# Swapping side chains in a minibinder against ISG15

The target is ISG15, an interferon-induced protein built from two ubiquitin-like domains. The site runs across strands of both domains and the loop that links them, and takes in part of a helix in the second domain.

Target sequence: MALWLSVKLLSGETHRLEVTSTTTVSAFKAQIAKKTGVSPYQQKLACQNGAYVELRDGSRLSDYQLKPGDIILLVVKSEEPITIFVKNDKGRTGTYTVLPSDGVTQFKGRVQQQESIQAEQFWLSFEGKPLEDGHKLGDYNIAPHCTIFLHLRLRGG

The binder has 92 residues and lays two helices along this site.

Starting binder: QSAELARARRLRAARRAYRERTRRRARRMLHSGGISPEMLFLILLLLEEFEEQERRDEEREEREQRQEREREREEERERRRRRRRRRRHRHR

Backbone model:
């Protein structure tokens, strides 16, 4: 059975979304992301029916006794910083605080400064994939406490 | 190192400032009739959850930094003991 909900932001912005009773909260957050541009990781959702409760990941919308036209409050949290590691060519580990929205190019600049090497002298990889300029760290599914590997470039090769 | 520690502090401060702005915005909406008192209470509870999670993350990070400094001190003490043994050996 289809059910529409009104998603309201603190800005006053309101969006109508159609869901079913079997829709998971995670799927609902994905729909909100398409409508609003807000990443699911930044979403806290709360209903104001008689319980005034948070809609938790891993549950279904049917768990919350929602009715057509119910208001779902969207509280947008700031992007959460995460701690990650870069293992250099000598096996030593550097610690970095990053945001998923950080650009690869800017991140390489911070690694360059900490390692005292030039940008042309190295590249970074995560899970076997090179980190490419023009992308964001979030594009590579980088998670808290993961390790990025630093590789030296061979000149002329 | 110190540049990355400074960045971490700036990002934590920015998160706290964002939460304070959100609290002010929510209170303004209540006064204008845009949300109910019950909804304001829920917003404040959600923001408390963000703050509590940030405190836990900061405590964990401080513990990890203390452990890392202690490991560094132990390594430094071991290097000093090795240098003292080497100096005695050379003075034979």
């Amino acid at each position: 059975m289809a059910l529409w909900l009104s998603v309201k932001l603190l800005s006053g912005e309101t969006h109508r979304l159609e869901v079913t009773s079997t829709t998971t909260v995670s799927a609902f957050k994905a729909q909100i992301a398409k409508k609003t541009g807000v990443s699911p990781y930044q979403q806290k959702l709360a209903c104001q029916n008689g319980a005034y409760v948070e809609l938790r990941d891993g549950s279904r919308l049917s768990d919350y006794q929602l009715k057509p036209g119910d208001i779902i409050l969207l509280v947008v949290k700031s992007e959460e910083p995460i701690t990650i590691f870069v293992k250099n060519d000598k096996g030593r580990t550097g610690t970095y605080t990053v945001l998923p929205s950080d650009g690869v190019t800017q991140f390489k600049g911070r690694v360059q400064q900490q390692e005292s090497i030039q940008a042309e002298q190295f590249w970074l990889s995560f899970e076997g994939k090179p980190l490419e300029d023009g992308h964001k760290l979030g594009d590579y599914n980088i998670a808290p406490h993961c390790t990025i590997f630093l590789h030296l470039r061979l000149r002329g090769g | 190192q110190s540049a990355e520690l400074a960045r971490a502090r700036r990002l934590r401060a920015a998160r706290r400032a964002y939460r304070e702005r959100t609290r002010r915005r929510a209170r303004r909406m209540l006064h204008s009739g845009g949300i109910s008192p019950e909804m304001l209470f829920l917003i404040l509870l959600l923001l408390e959850e963000f703050e509590e999670q940030e405190r836990r993350d900061e405590e964990r990070e401080e513990r990890e930094q203390r452990q890392e400094r202690e490991r560094e001190r132990e390594e430094e003490r071991e290097r000093r003991r090795r240098r003292r043994r080497r100096r005695r050996h050379r003075h034979r």

All structures here are computed, and every outcome rests on a prediction rather than a measured affinity. Each round makes one or more swaps in the template, meaning the best design so far.

## Round 1: R25G

Does R25G hurt predicted binding? Yes, severely, and the template stays.

Arg25, in the binder's first helix, rests against target Leu10. With glycine there, no reliable binding position emerges. Glycine has no side chain to cover the leucine and tends to destabilize helices, so either effect could be responsible.

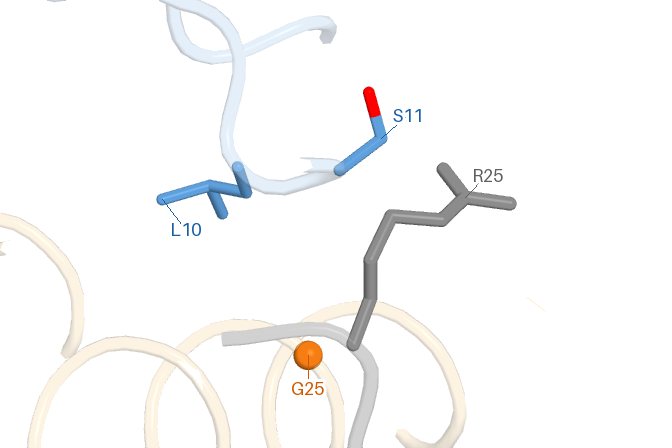
R25G near target Leu10 and Ser11, with the old side chain gray, the new one orange and target residues blue. Dashes in these pictures mark polar contacts in a single prediction; the text counts only contacts that most of the models share.

## Round 2: R7Q

True or false: R7Q is expected to outperform the template. False, it underperforms and is dropped.

Binder Arg7 forms a salt bridge with target Asp102 and a hydrogen bond to the backbone of target Thr97, while lying against the like-charged target Arg110. The glutamine variant cannot be placed with confidence. Losing the salt bridge probably costs more than easing the repulsion gains.

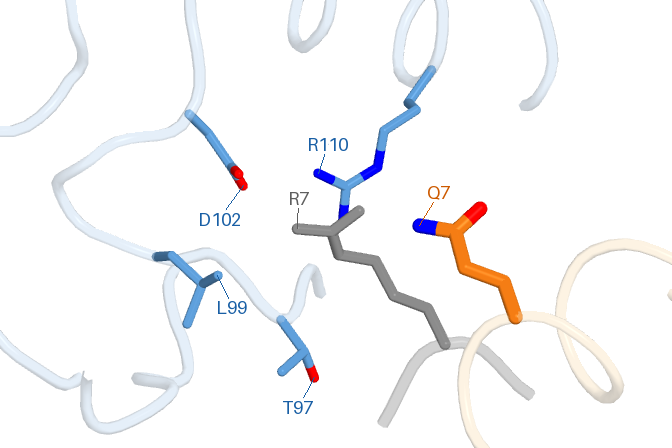
R7Q laid onto the template's pose, with target Thr97, Leu99, Asp102 and Arg110.

## Round 3: F50L

How does F50L affect the computed favourability of binding? It is essentially unaffected, so the template keeps Phe50.

In the binder's second helix, Phe50 leans on target Lys44 and Lys77. Leucine retains only the Lys77 contact, which suggests that a smaller hydrophobic group suffices here.

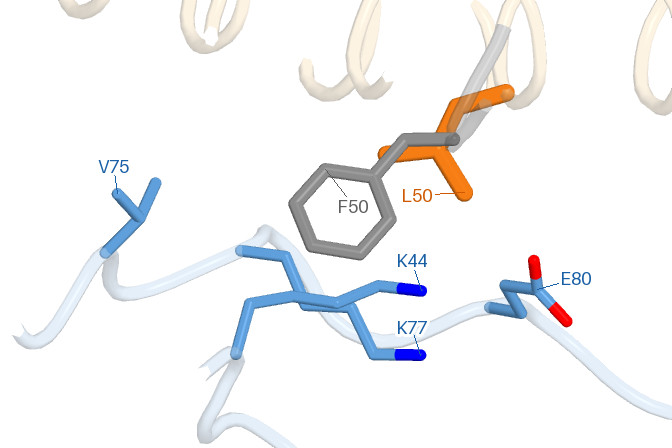
F50L with target Lys44, Val75, Lys77 and Glu80.

## Round 4: E4R

In the model, does E4R tighten or loosen the complex? It loosens it greatly and is discarded.

Binder Glu4 pairs with target Arg110, touches target Tyr96 and hydrogen-bonds to the backbone of target Thr97. Arginine leaves the binder's placement uncertain, plausibly because attraction to Arg110 turns into repulsion.

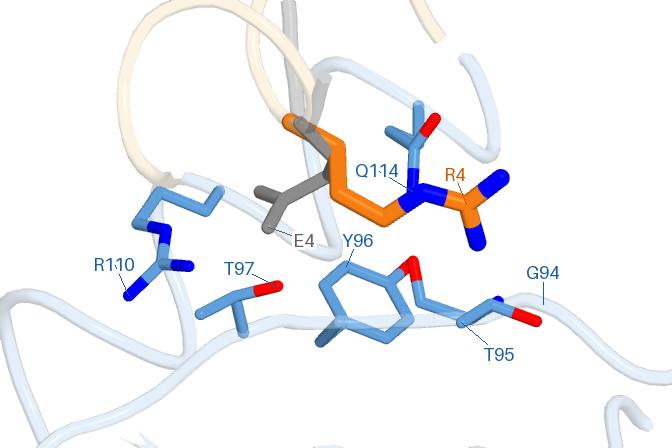
E4R laid onto the template's pose, near target Tyr96, Thr97, Arg110 and Gln114.

## Round 5: L46V

Is L46V predicted to improve on the template? No, it is a step backward, and Leu46 stays.

Binder Leu46 sits against target Lys44 and Val75, whereas the variant's contacts cannot be established. Valine is shorter, and its branch next to the backbone suits helices less well, so it may both fall short of the target and unsettle the second helix.

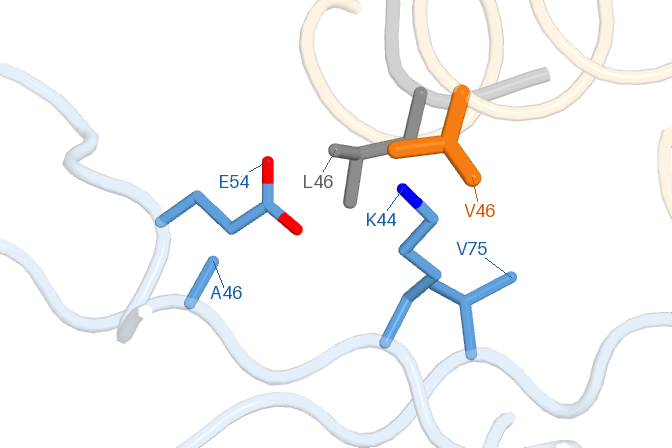
L46V with target Lys44, Ala46, Glu54 and Val75.

## Round 6: R7E and E49Y

Does the variant with R7E and E49Y outperform the template in predicted binding? No, it falls far behind, and neither swap is kept.

Binder Arg7 bridges to target Asp102, and binder Glu49 to target Lys44. The variant lacks the charges for those pairings and has no dependable pose. Round 2 makes position 7 a suspect, but the share due to E49Y is unknown.

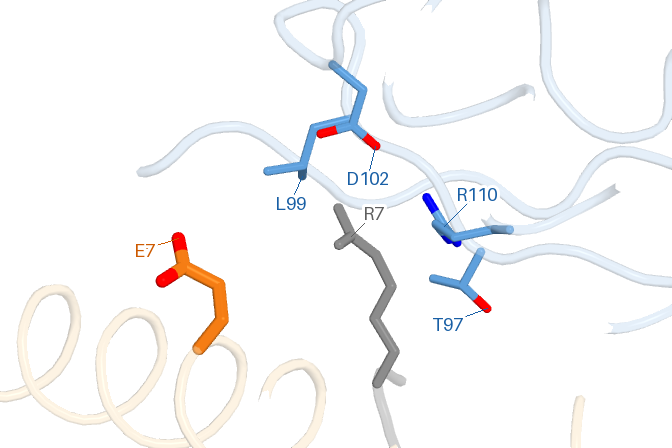
R7E laid onto the template's pose, with target Thr97, Leu99, Asp102 and Arg110.

## Round 7: E4M

Does E4M hurt modelled binding? Yes, badly, so the template is unchanged.

Methionine might pack against target Tyr96 as binder Glu4 does, but it cannot form the salt bridge with target Arg110, and no convincing complex results. Since a neutral residue also fails, the negative charge itself seems to matter.

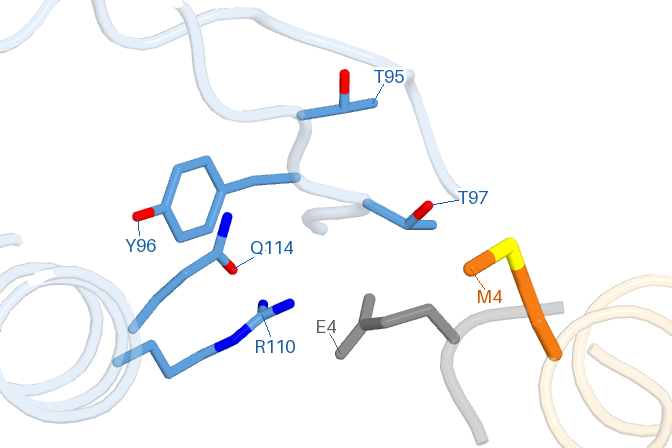
E4M near target Tyr96, Thr97, Arg110 and Gln114.

## Round 8: Q53E

True or false: Q53E is predicted to bind better than the template. True, and it becomes the new template.

Binder Gln53, in the second helix, has no lasting contact with the target. Glutamate is nearly the same shape but forms a salt bridge with target Lys77 in the linking loop, the likely source of the gain.

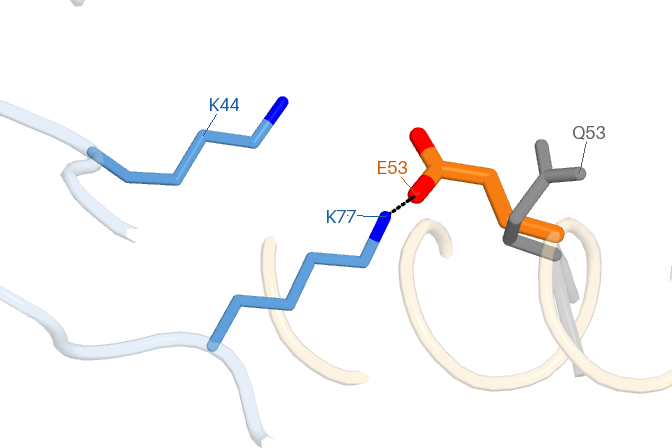
Q53E with target Lys44 and Lys77.

## Round 9: E53K

What does E53K do to the computed favourability of binding? It drops sharply, so Glu53 stays.

Lysine cannot keep the salt bridge to target Lys77, and the binder no longer finds a well-defined position. A positive charge facing that lysine is probably repelled, which agrees with round 8.

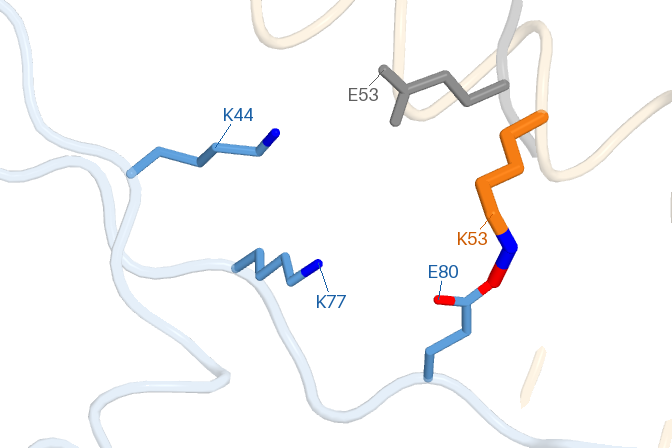
E53K with target Lys44, Lys77 and Glu80.

## Round 10: Y18W and M39T

Do Y18W and M39T together tighten or loosen the modelled complex? They loosen it greatly, and both are set aside.

Binder Tyr18 hydrogen-bonds to the backbone of target Val76 and lies against that residue and Ser78. Binder Met39 covers target Gln48 and Leu73. The variant's pose is too uncertain to read. Tryptophan lacks tyrosine's hydroxyl and threonine lacks methionine's reach, so either or both could be at fault.

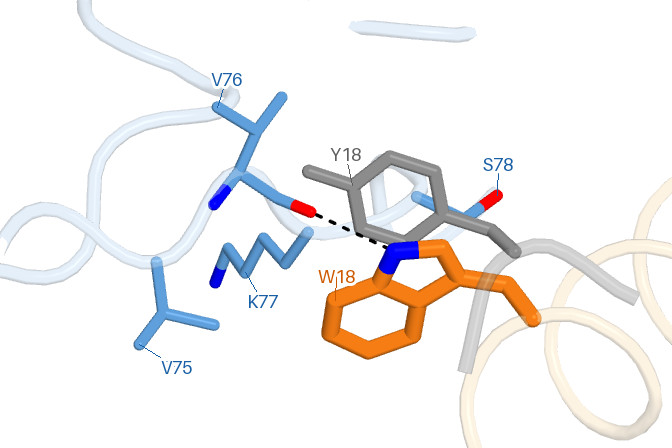
Y18W with target Val75, Val76, Lys77 and Ser78.

## Round 11: L42Y and Q67Y

Is the variant with L42Y and Q67Y a predicted improvement? Yes, and both swaps join Glu53 in the template.

Binder Leu42 contacts target Ala46 and Tyr52; the larger tyrosine keeps both and reaches target Leu73. Binder position 67 makes no consistent contact before or after. Elsewhere, binder Arg15 gains a hydrogen bond to the backbone of target Glu79 and no longer crowds the like-charged target Lys77, while binder Glu38 and Met39 lose their packing against target Tyr52 and Gln48, respectively. The contacts point toward L42Y, but neither swap is tested alone.

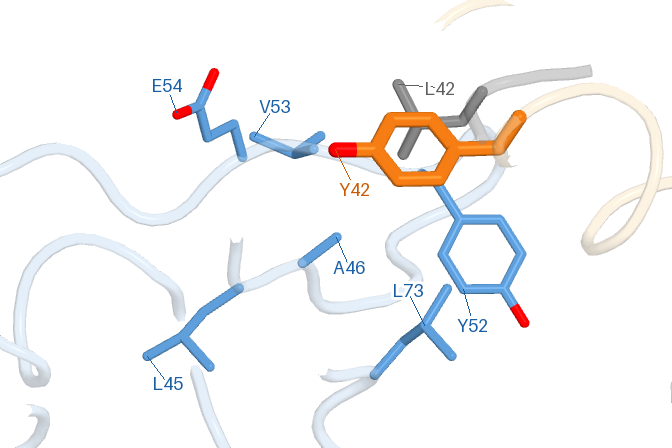
L42Y near target Ala46, Tyr52 and Leu73.

## Round 12: E4Y and E53Q

Is the variant with E4Y and E53Q expected to outperform the template? No, it does far worse and is not carried forward.

The swaps remove the binder charges that pair with target Arg110 and Lys77, and no trustworthy pose remains. Both probably contribute, since earlier rounds favour glutamate at each position.

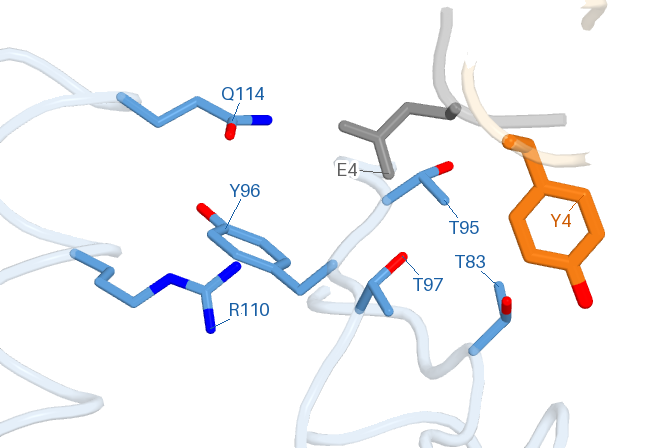
E4Y near target Tyr96, Thr97, Arg110 and Gln114.

## Round 13: E4L and E38D

Do E4L and E38D hurt predicted binding? Yes, heavily, and the template stands.

Binder Leu4 keeps none of glutamate's hold on target Tyr96, Thr97 and Arg110. Further along, binder Ala8, Leu11 and Arg15 lose their packing against target Thr97, Pro81 and Glu80, respectively. Binder Asp38 settles against target Tyr52, which Glu38 only grazes. The pattern suggests that the first helix loosens without Glu4, though a cost from E38D cannot be excluded.

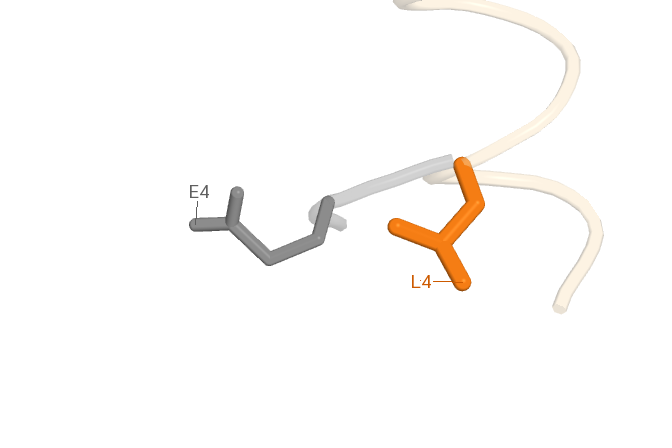
E4L with the old binder laid onto the new pose and no target residue near enough to draw.

## Round 14: R63E

True or false: R63E would beat the template in computed binding. False, the two roughly tie, and Arg63 remains.

Neither residue at binder position 63 engages the target steadily in this pose, which may be why reversing the charge matters so little.

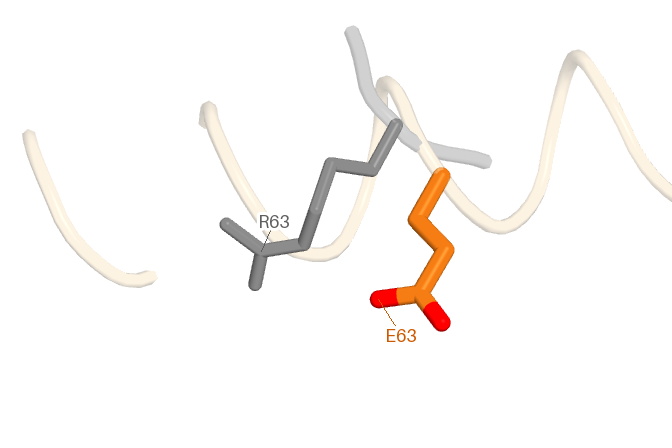
R63E, with no target residue near enough to draw.

## Round 15: D57A

How does D57A affect the predicted favourability of binding? It stays about the same, and the swap is not adopted.

Binder Asp57 lies near the like-charged target Glu80, which alanine merely brushes. Binder Glu38 regains its packing against target Tyr52, but binder Arg15 loses its hydrogen bond to target Glu79 and binder Arg25 leaves target Leu10. These losses may offset any relief from repulsion.

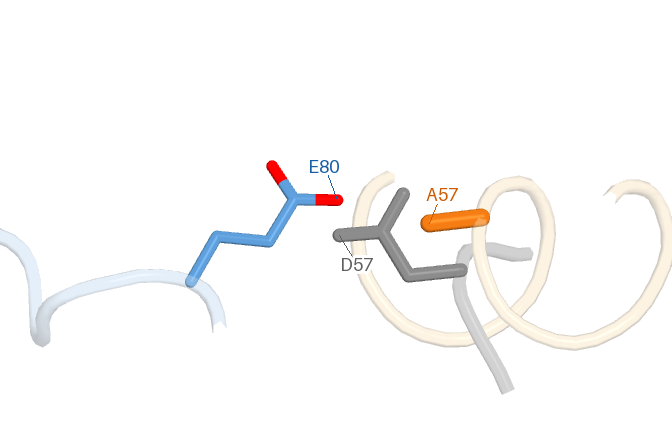
D57A with target Glu80.

## Round 16: R25E

In the model, does R25E tighten or loosen the complex? It tightens it, and the variant becomes the template.

Binder Glu25 lies against target Leu10 as arginine does, but the pose shifts. Binder Glu38 gains a salt bridge with target Lys8, and both it and binder Met39 pack against that lysine. In exchange, binder Glu4 loses its hydrogen bond to target Thr97, and binder Leu11 and Tyr18 part from target Pro81 and Ser78, respectively.

Unlike glycine, glutamate keeps a helix-friendly side chain over Leu10. That contact does not explain its advantage over arginine, which may come from the shifted pose.

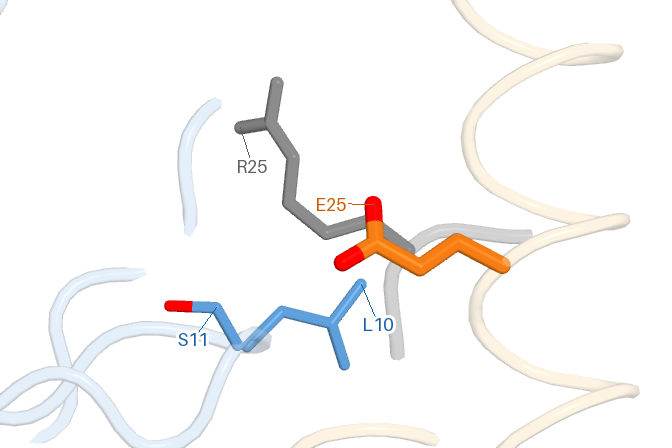
R25E with target Leu10 and Ser11.

## The resulting design

The best design carries R25E, L42Y, Q53E and Q67Y. It is predicted to bind far better than the start, with a confidently modelled interface.

Final binder: QSAELARARRLRAARRAYRERTRREARRMLHSGGISPEMLFYILLLLEEFEEEERRDEEREEREQRYEREREREEERERRRRRRRRRRHRHR

In its pose, binder Tyr42 nestles among target Leu9, Leu10, Leu73, Leu74 and Val75, hydrogen-bonding to the backbones of Leu10 and Leu74. Binder Glu53 now hydrogen-bonds to the backbone of target Ser78 instead of pairing with Lys77, and binder Tyr67 reaches target Phe85. Binder Arg15, Arg56 and Arg60 form salt bridges with target Glu80.

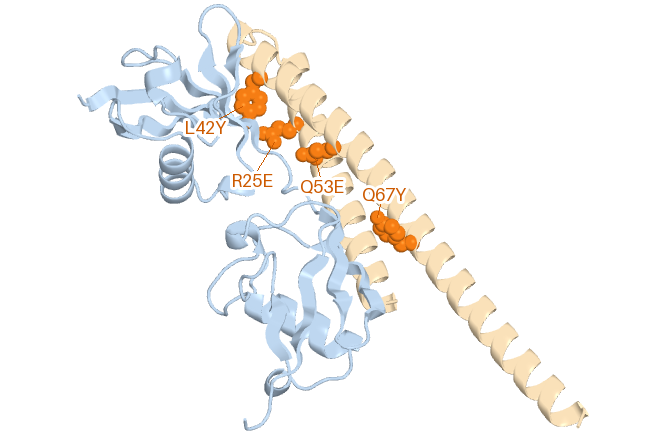
The whole final complex, with the target pale blue, the binder pale orange and side chains that differ from the start as orange spheres.

## What this target wants from a binder

On the binder's first helix, the predictions favour glutamate at position 4, facing target Arg110, and arginine at 7, facing target Asp102. At 25, over target Leu10, glutamate does best of the residues tried.

On the second helix, they favour glutamate at 53, beside the linking loop, and leucine over valine at 46, against target Val75. Position 50 accepts phenylalanine or leucine. Tyrosines at 42 and 67 are favoured as a pair, with Tyr42 offering the target's hydrophobic patch both a ring and a hydroxyl. Binder Tyr18, Met39 and Glu49 look worth keeping, though that evidence comes only from paired swaps.

The predictions argue against removing or reversing the binder's charges at 4, 7 and 53, placing glycine at 25, or shortening the hydrophobic side chain at 46.